Target, an HMA domain-containing protein from Marchantiales (possibly just one domain of it): MSNSGYNEFFNYMPQLVQEDGSSDEDEGLITVVLKMPLLTDESEERVQQKLKAVEGVSSVHIDVTRHKVTVKGTAEPATVLAKARKVMPQTELW

Starting nanobody: QVQLQESGGGLVQAGGSLRLSCVASGRTEGIDPMVWFRQAPGKERKFVAAIFDEDTILAESVKGRFTISRDNAKNTVHLQMNSLKPEDTAVYYCHSIDYPLDELYWGKGTQVTVSS

Numbering runs sequentially along each chain, with no antibody scheme applied. All structures and binding effects here are computed estimates, and none has been tested experimentally.

The site on the target combines loop residues (Pro37, Leu38, Thr40, Asp41, Gln90, Trp94), helical Thr65 and Arg66, and strand residues Lys35 and His67. At the start, the binder's CDR2 and framework Phe47 cover the loops around target Leu38 and Gln90. CDR3 lies over target Thr65, Arg66, His67 and Trp94, and CDR1's Pro33 also rests on His67. Every substitution below is in the binder, and each mutant is built from and compared with the reference, meaning the best design so far.

Changing isoleucine 57 to tyrosine and aspartate 102 to asparagine sharply decreases predicted affinity. In the reference, CDR2's Ile57 sits against target Leu38, and CDR3's Asp102 forms salt bridges with target Arg66 and Lys68. The mutant cannot be placed reliably, so its contacts are unknown. Either extra bulk at 57 or the lost charge at 102 could be responsible.

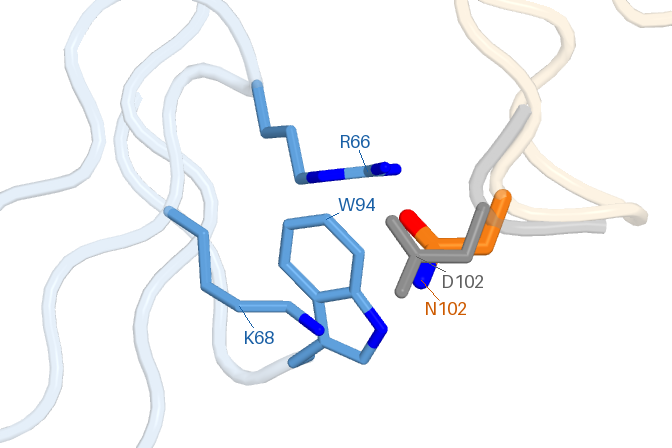
Aspartate 102 to asparagine, overlaid on the reference pose near target Arg66, Lys68 and Trp94, with the old side chain gray, the new one orange and target residues blue. Here and below, any dashes link polar atoms that lie close in one sampled model; a bond that most other predictions lack is treated as absent in the text.

Between the reference and a mutant taking aspartate 55 to glutamate and aspartate 102 to glutamate, neither is the clearly better predicted binder. In CDR2, Glu55 leans on target Gln90 where aspartate made a hydrogen bond. Glu102 gives up target Arg66 but keeps the Lys68 salt bridge and adds a hydrogen bond to Trp94. Longer acids seem tolerable, though the reference stays.

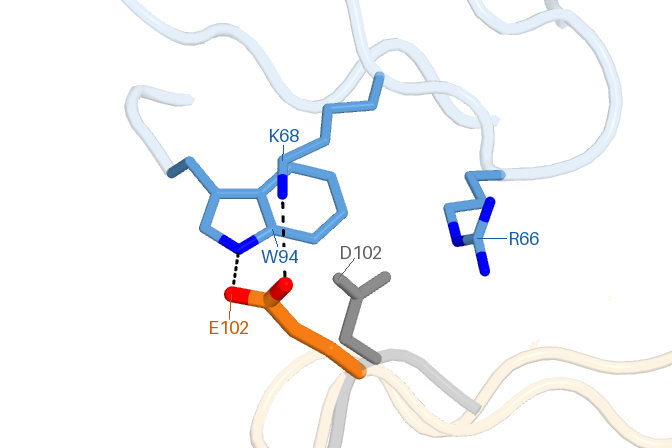
Aspartate 102 to glutamate, with target Arg66, Lys68 and Trp94.

Substituting tyrosine 99 to phenylalanine and aspartate 102 to threonine strongly destabilizes the modeled complex, leaving no dependable pose. CDR3's Tyr99 lies against target Lys35, Pro37, His67 and Trp94 and hydrogen-bonds to His67. Phenylalanine cannot make that bond, and threonine cannot form salt bridges. Charge loss at 102 is a recurring suspect, but it is not isolated.

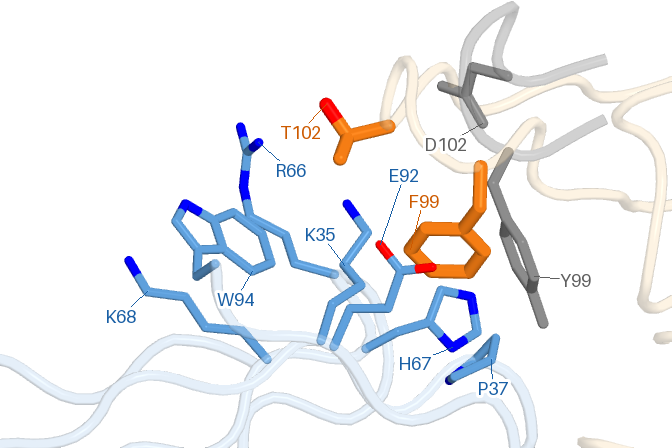
Tyrosine 99 to phenylalanine and aspartate 102 to threonine, with target Lys35, Pro37, Arg66, His67, Lys68, Glu92 and Trp94.

With phenylalanine 52 to tyrosine, alanine 59 to arginine and tyrosine 99 to glutamine, predicted binding rises substantially. In CDR2, Tyr52 keeps the ring's contacts with target Pro37, Leu38 and Gln90 and also reaches Lys35. Ala59 only grazes target Glu42, whereas Arg59 forms salt bridges with Asp41 and Glu42, a natural match for that acidic loop. Gln99 leaves target Pro37 and His67, stays on Trp94 and hydrogen-bonds to Lys35. The credit cannot be divided, and all three enter the new reference.

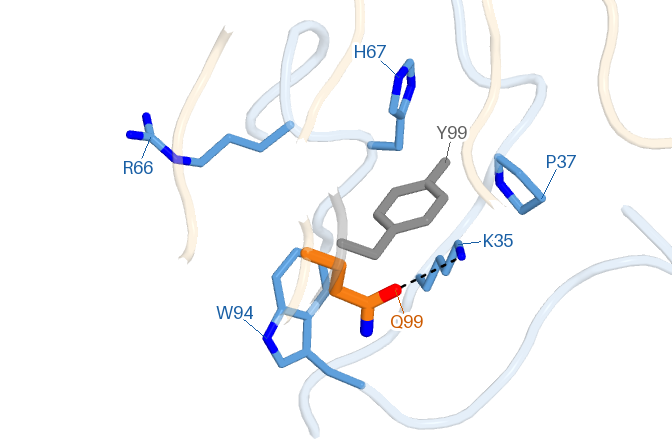
Tyrosine 99 to glutamine, with target Lys35, Pro37, Arg66, His67 and Trp94.

Changing arginine 59 to alanine, isoleucine 97 to valine and glutamine 99 to phenylalanine leaves predicted affinity about the same. The salt bridges at 59 vanish, but Phe99 spreads over target Lys35, Pro37, His67 and Trp94, and CDR3's Val97 touches His67 as well as Arg66. Better packing may offset the lost charge pairs, or Tyr52, which both designs share, may account for much of the earlier gain. The reference is kept.

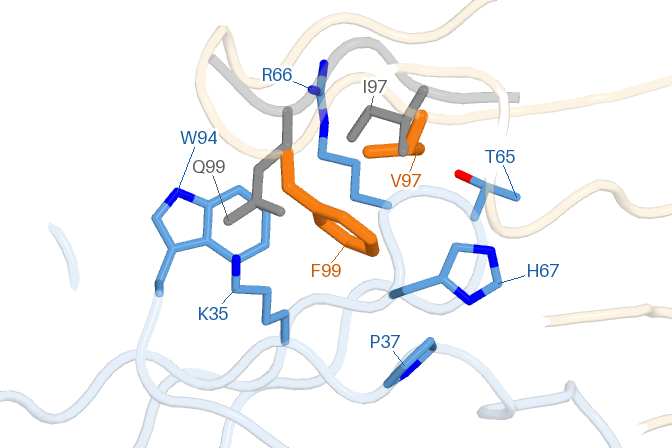
Glutamine 99 to phenylalanine and isoleucine 97 to valine, with target Lys35, Pro37, Thr65, Arg66, His67 and Trp94.

Set against a mutant with isoleucine 57 to phenylalanine, arginine 59 to methionine and leucine 104 to isoleucine, the reference is by far the better predicted binder. The mutant finds no settled orientation. In the reference, Ile57 fits against target Leu38 and Thr40, Arg59 pairs with the acidic loop, and CDR3's Leu104 rests on target Arg66. Since Arg59 has just proved replaceable in another setting, a ring at 57 again looks suspicious, although branching at 104 could also matter.

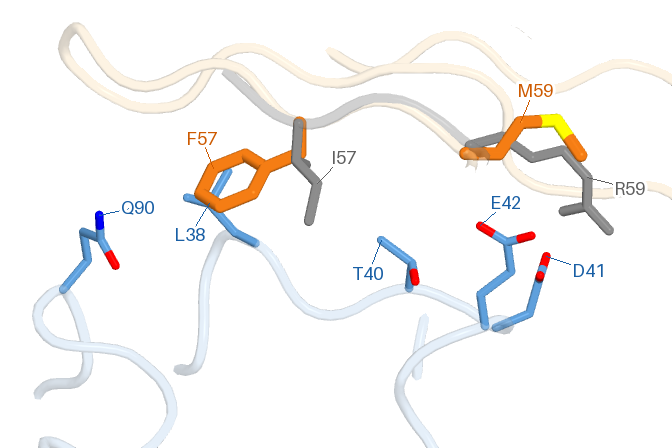
Isoleucine 57 to phenylalanine and arginine 59 to methionine, overlaid on the reference pose near target Leu38, Thr40, Asp41, Glu42 and Gln90.

Isoleucine 97 to tryptophan, on its own, destabilizes the modeled complex. Isoleucine contacts target Arg66, while the indole instead lies across Lys35, Pro37, His67 and Trp94. Binder Gln99 loses its hold on target Lys35, and Ile57 comes off Thr40. The large ring apparently gains surface at its neighbors' expense, and it is not kept.

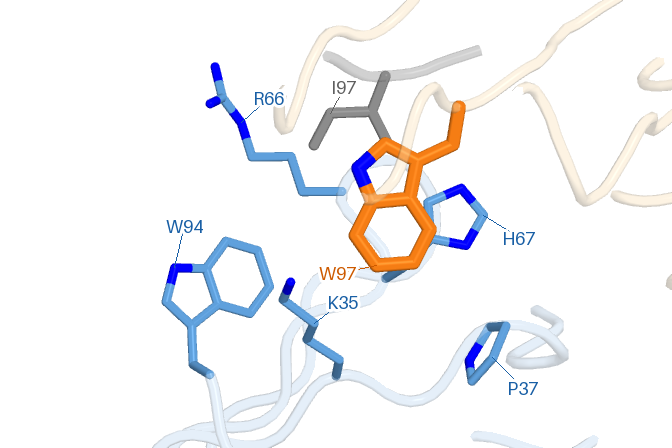
Isoleucine 97 to tryptophan, with target Lys35, Pro37, Arg66, His67 and Trp94.

With aspartate 53 to arginine and leucine 104 to aspartate, binding rises in the model. CDR2's Asp53 has no steady partner, but Arg53 forms a salt bridge with target Glu92. Asp104 turns a packing contact with target Arg66 into a salt bridge. Both complement the local charge, which plausibly outweighs losing Arg59's bridge to target Glu42 and His95's hydrogen bond to the target's Thr65 backbone. This mutant becomes the reference.

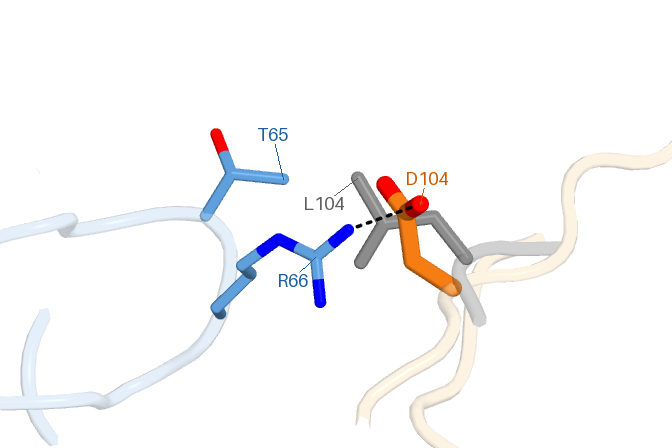
Leucine 104 to aspartate, with target Thr65 and Arg66.

Changing leucine 58 to asparagine and isoleucine 97 to tyrosine increases predicted affinity. CDR2 position 58 only brushes target Glu42 with either residue. Tyr97 keeps target Arg66 and adds Trp94, although binder Gln99 again loses target Lys35. Unlike tryptophan, this ring stays with Arg66, which may be why it fares better, but Asn58 could contribute too. Both are carried forward.

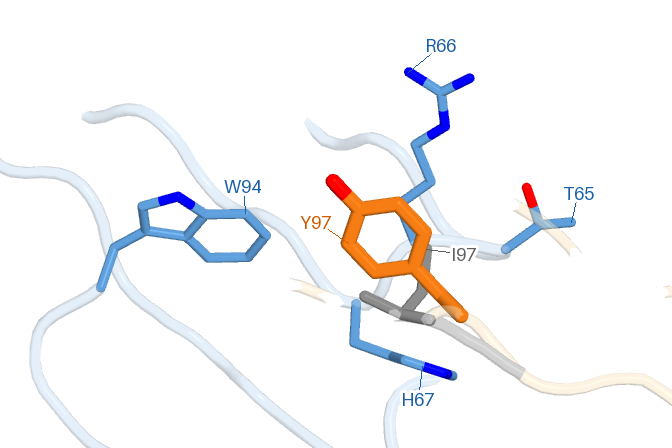
Isoleucine 97 to tyrosine, with target Thr65, Arg66, His67 and Trp94.

Faced with valine 35 to threonine and arginine 53 to histidine, the model favors the reference. The binder's CDR1 position 35 makes only marginal contact with target His67 either way. His53, shorter and mostly uncharged, loses the salt bridge to target Glu92. That is the likelier cost, though added polarity at 35 is not excluded.

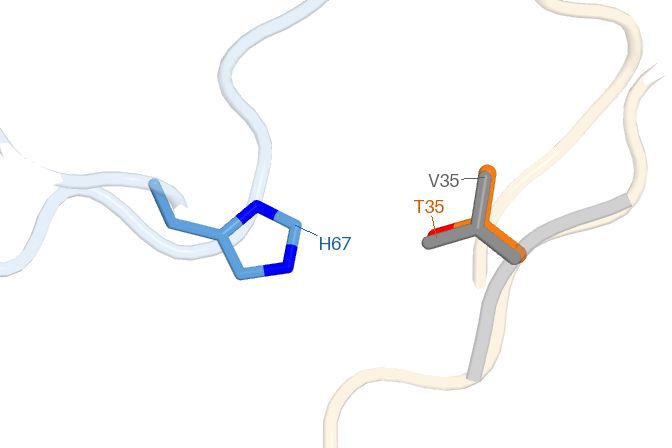
Valine 35 to threonine, with target His67.

Histidine 95 to alanine severely destabilizes the predicted complex, and no convincing pose remains. In the reference, His95 sits at the base of CDR3 against target Thr65. This single substitution shows that the side chain matters more than its modest contact suggests, perhaps because it also supports the loop's shape.

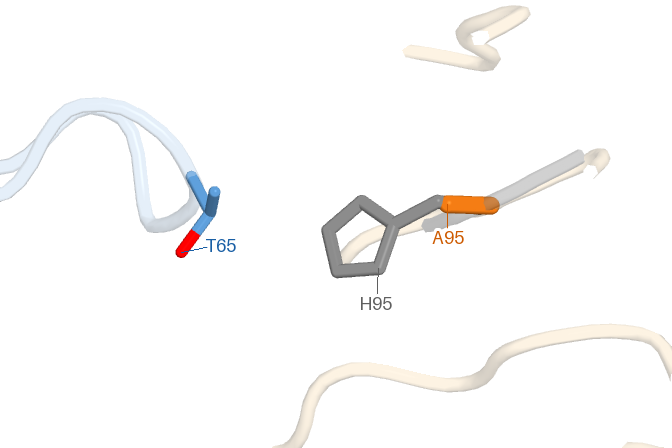
Histidine 95 to alanine, overlaid on the reference pose near target Thr65.

With aspartate 32 to glutamate, proline 33 to leucine and valine 35 to glutamine, predicted binding drops steeply. In the reference, Asp32 has a backbone-mediated hydrogen bond with target Lys35, Pro33 nestles against target Pro37 and His67, and Val35 skims His67. All three CDR1 replacements are larger, so crowding is plausible, but the mutant's placement is too uncertain to tell.

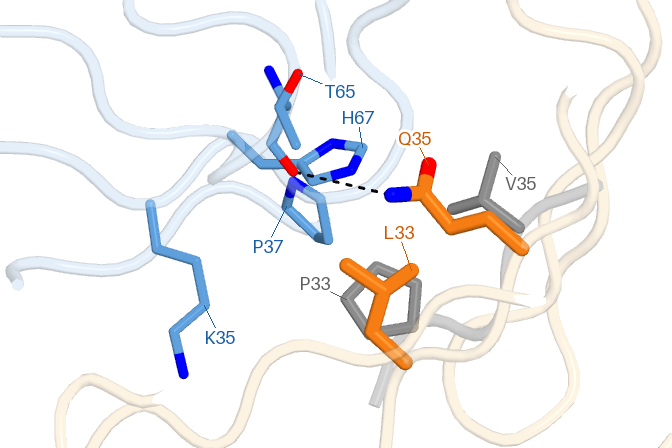
Proline 33 to leucine and valine 35 to glutamine, with target Lys35, Pro37, Thr65 and His67.

Changing tyrosine 52 to phenylalanine and histidine 95 to asparagine greatly decreases predicted affinity, again without a trustworthy pose. Tyr52 by now hydrogen-bonds to target Glu92, which phenylalanine cannot do, and Asn95 removes the ring that meets target Thr65. The starting design docks with Phe52, and Ala95 alone is very damaging, so I suspect position 95 more.

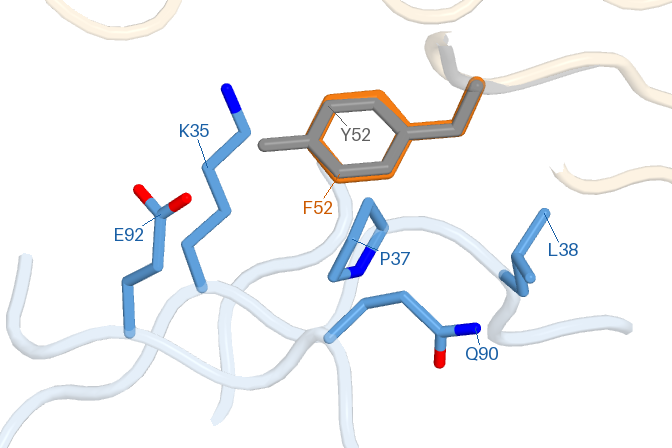
Tyrosine 52 to phenylalanine, overlaid on the reference pose near target Lys35, Pro37, Leu38, Gln90 and Glu92.

Compared with a mutant carrying aspartate 55 to histidine and aspartate 102 to threonine, the reference is predicted to bind much better. Asp55 hydrogen-bonds to target Gln90 and Asp102 pairs with target Arg66, whereas the mutant lacks both carboxylates and has no well-defined binding mode. Every mutant that neutralizes 102 has fared badly, though always alongside another substitution.

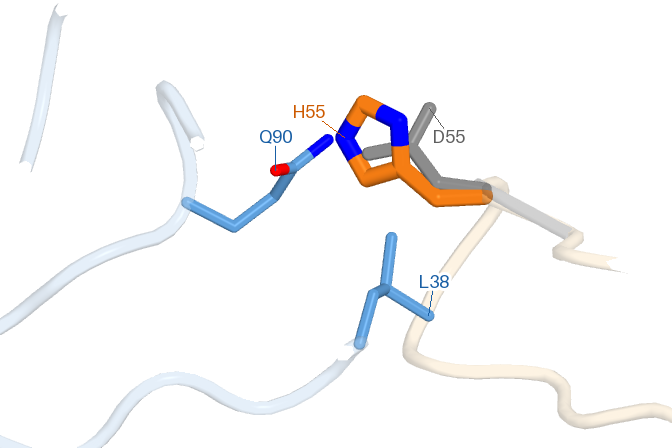
Aspartate 55 to histidine, overlaid on the reference pose near target Leu38 and Gln90.

Proline 33 to valine stabilizes the modeled complex. Both residues lie against target Pro37 and His67, so the contacts do not explain the gain. Valine may fit more snugly or free the CDR1 backbone. It joins the reference.

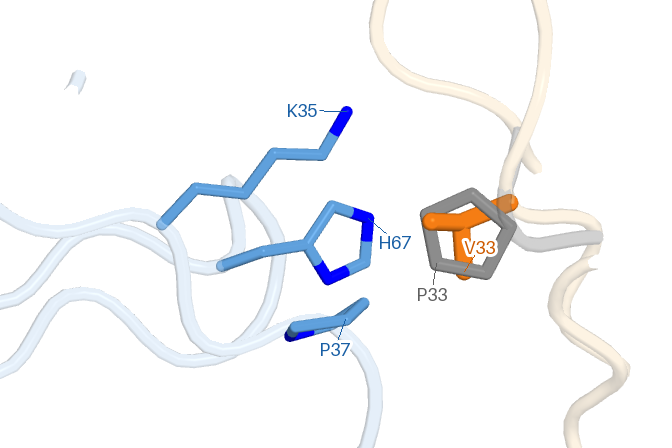
Proline 33 to valine, with target Lys35, Pro37 and His67.

With valine 33 to proline, aspartate 55 to glutamate and aspartate 104 to lysine, computed binding falls sharply and the pose becomes unreliable. Proline undoes the last gain, and Glu55 lengthens the partner of target Gln90, but both have been accommodated before. Lys104 replaces a salt bridge to target Arg66 with a like charge, making repulsion the leading explanation. The reference stands.

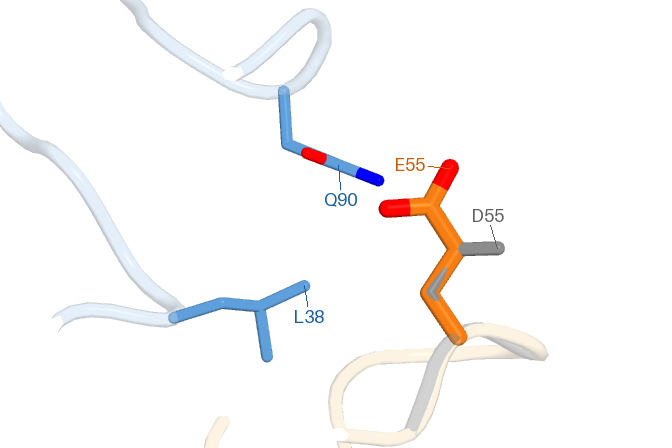
Aspartate 55 to glutamate, overlaid on the reference pose near target Leu38 and Gln90.

The best design overall, predicted to bind far better than the start and with a confidently modeled interface, is: QVQLQESGGGLVQAGGSLRLSCVASGRTEGIDVMVWFRQAPGKERKFVAAIYREDTINRESVKGRFTISRDNAKNTVHLQMNSLKPEDTAVYYCHSYDQPLDEDYWGKGTQVTVSS

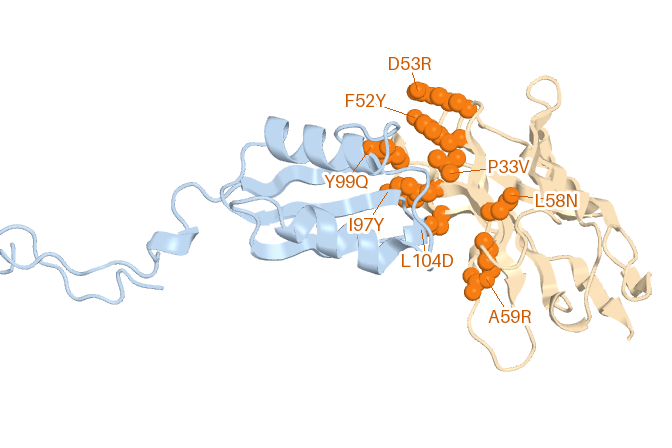
The whole final complex, with the target pale blue, the binder pale orange and side chains that differ from the start as orange spheres.

It carries Val33, Tyr52, Arg53, Asn58, Arg59, Tyr97, Gln99 and Asp104. From a binder, the predictions favor matched charges around a closely fitted core. That means an acid at 104 for target Arg66, Asp32 for target Lys35, and Arg59 for target Asp41, though that arginine is replaceable in at least one setting. They also lean toward arginine at 53 and an acid at 102, even though neither shows a steady contact in the final model.

For packing, they favor Val33 on target Pro37 and His67, Tyr52 on Pro37 and Gln90, Ile57 on Leu38 and Thr40, and Tyr97 on Arg66 and Trp94. Framework Phe37 and Phe47, never varied, cover target Thr65 and Thr40. Position 55 takes an acid beside target Gln90, and 99 accepts glutamine or an aromatic against Trp94.

The clearest things to avoid, each tested alone, are trimming His95 to alanine and putting tryptophan at 97. On evidence from combined substitutions only, the predictions also argue against aromatics at 57, a neutral residue at 102, lysine at 104 and enlarging several CDR1 side chains at once.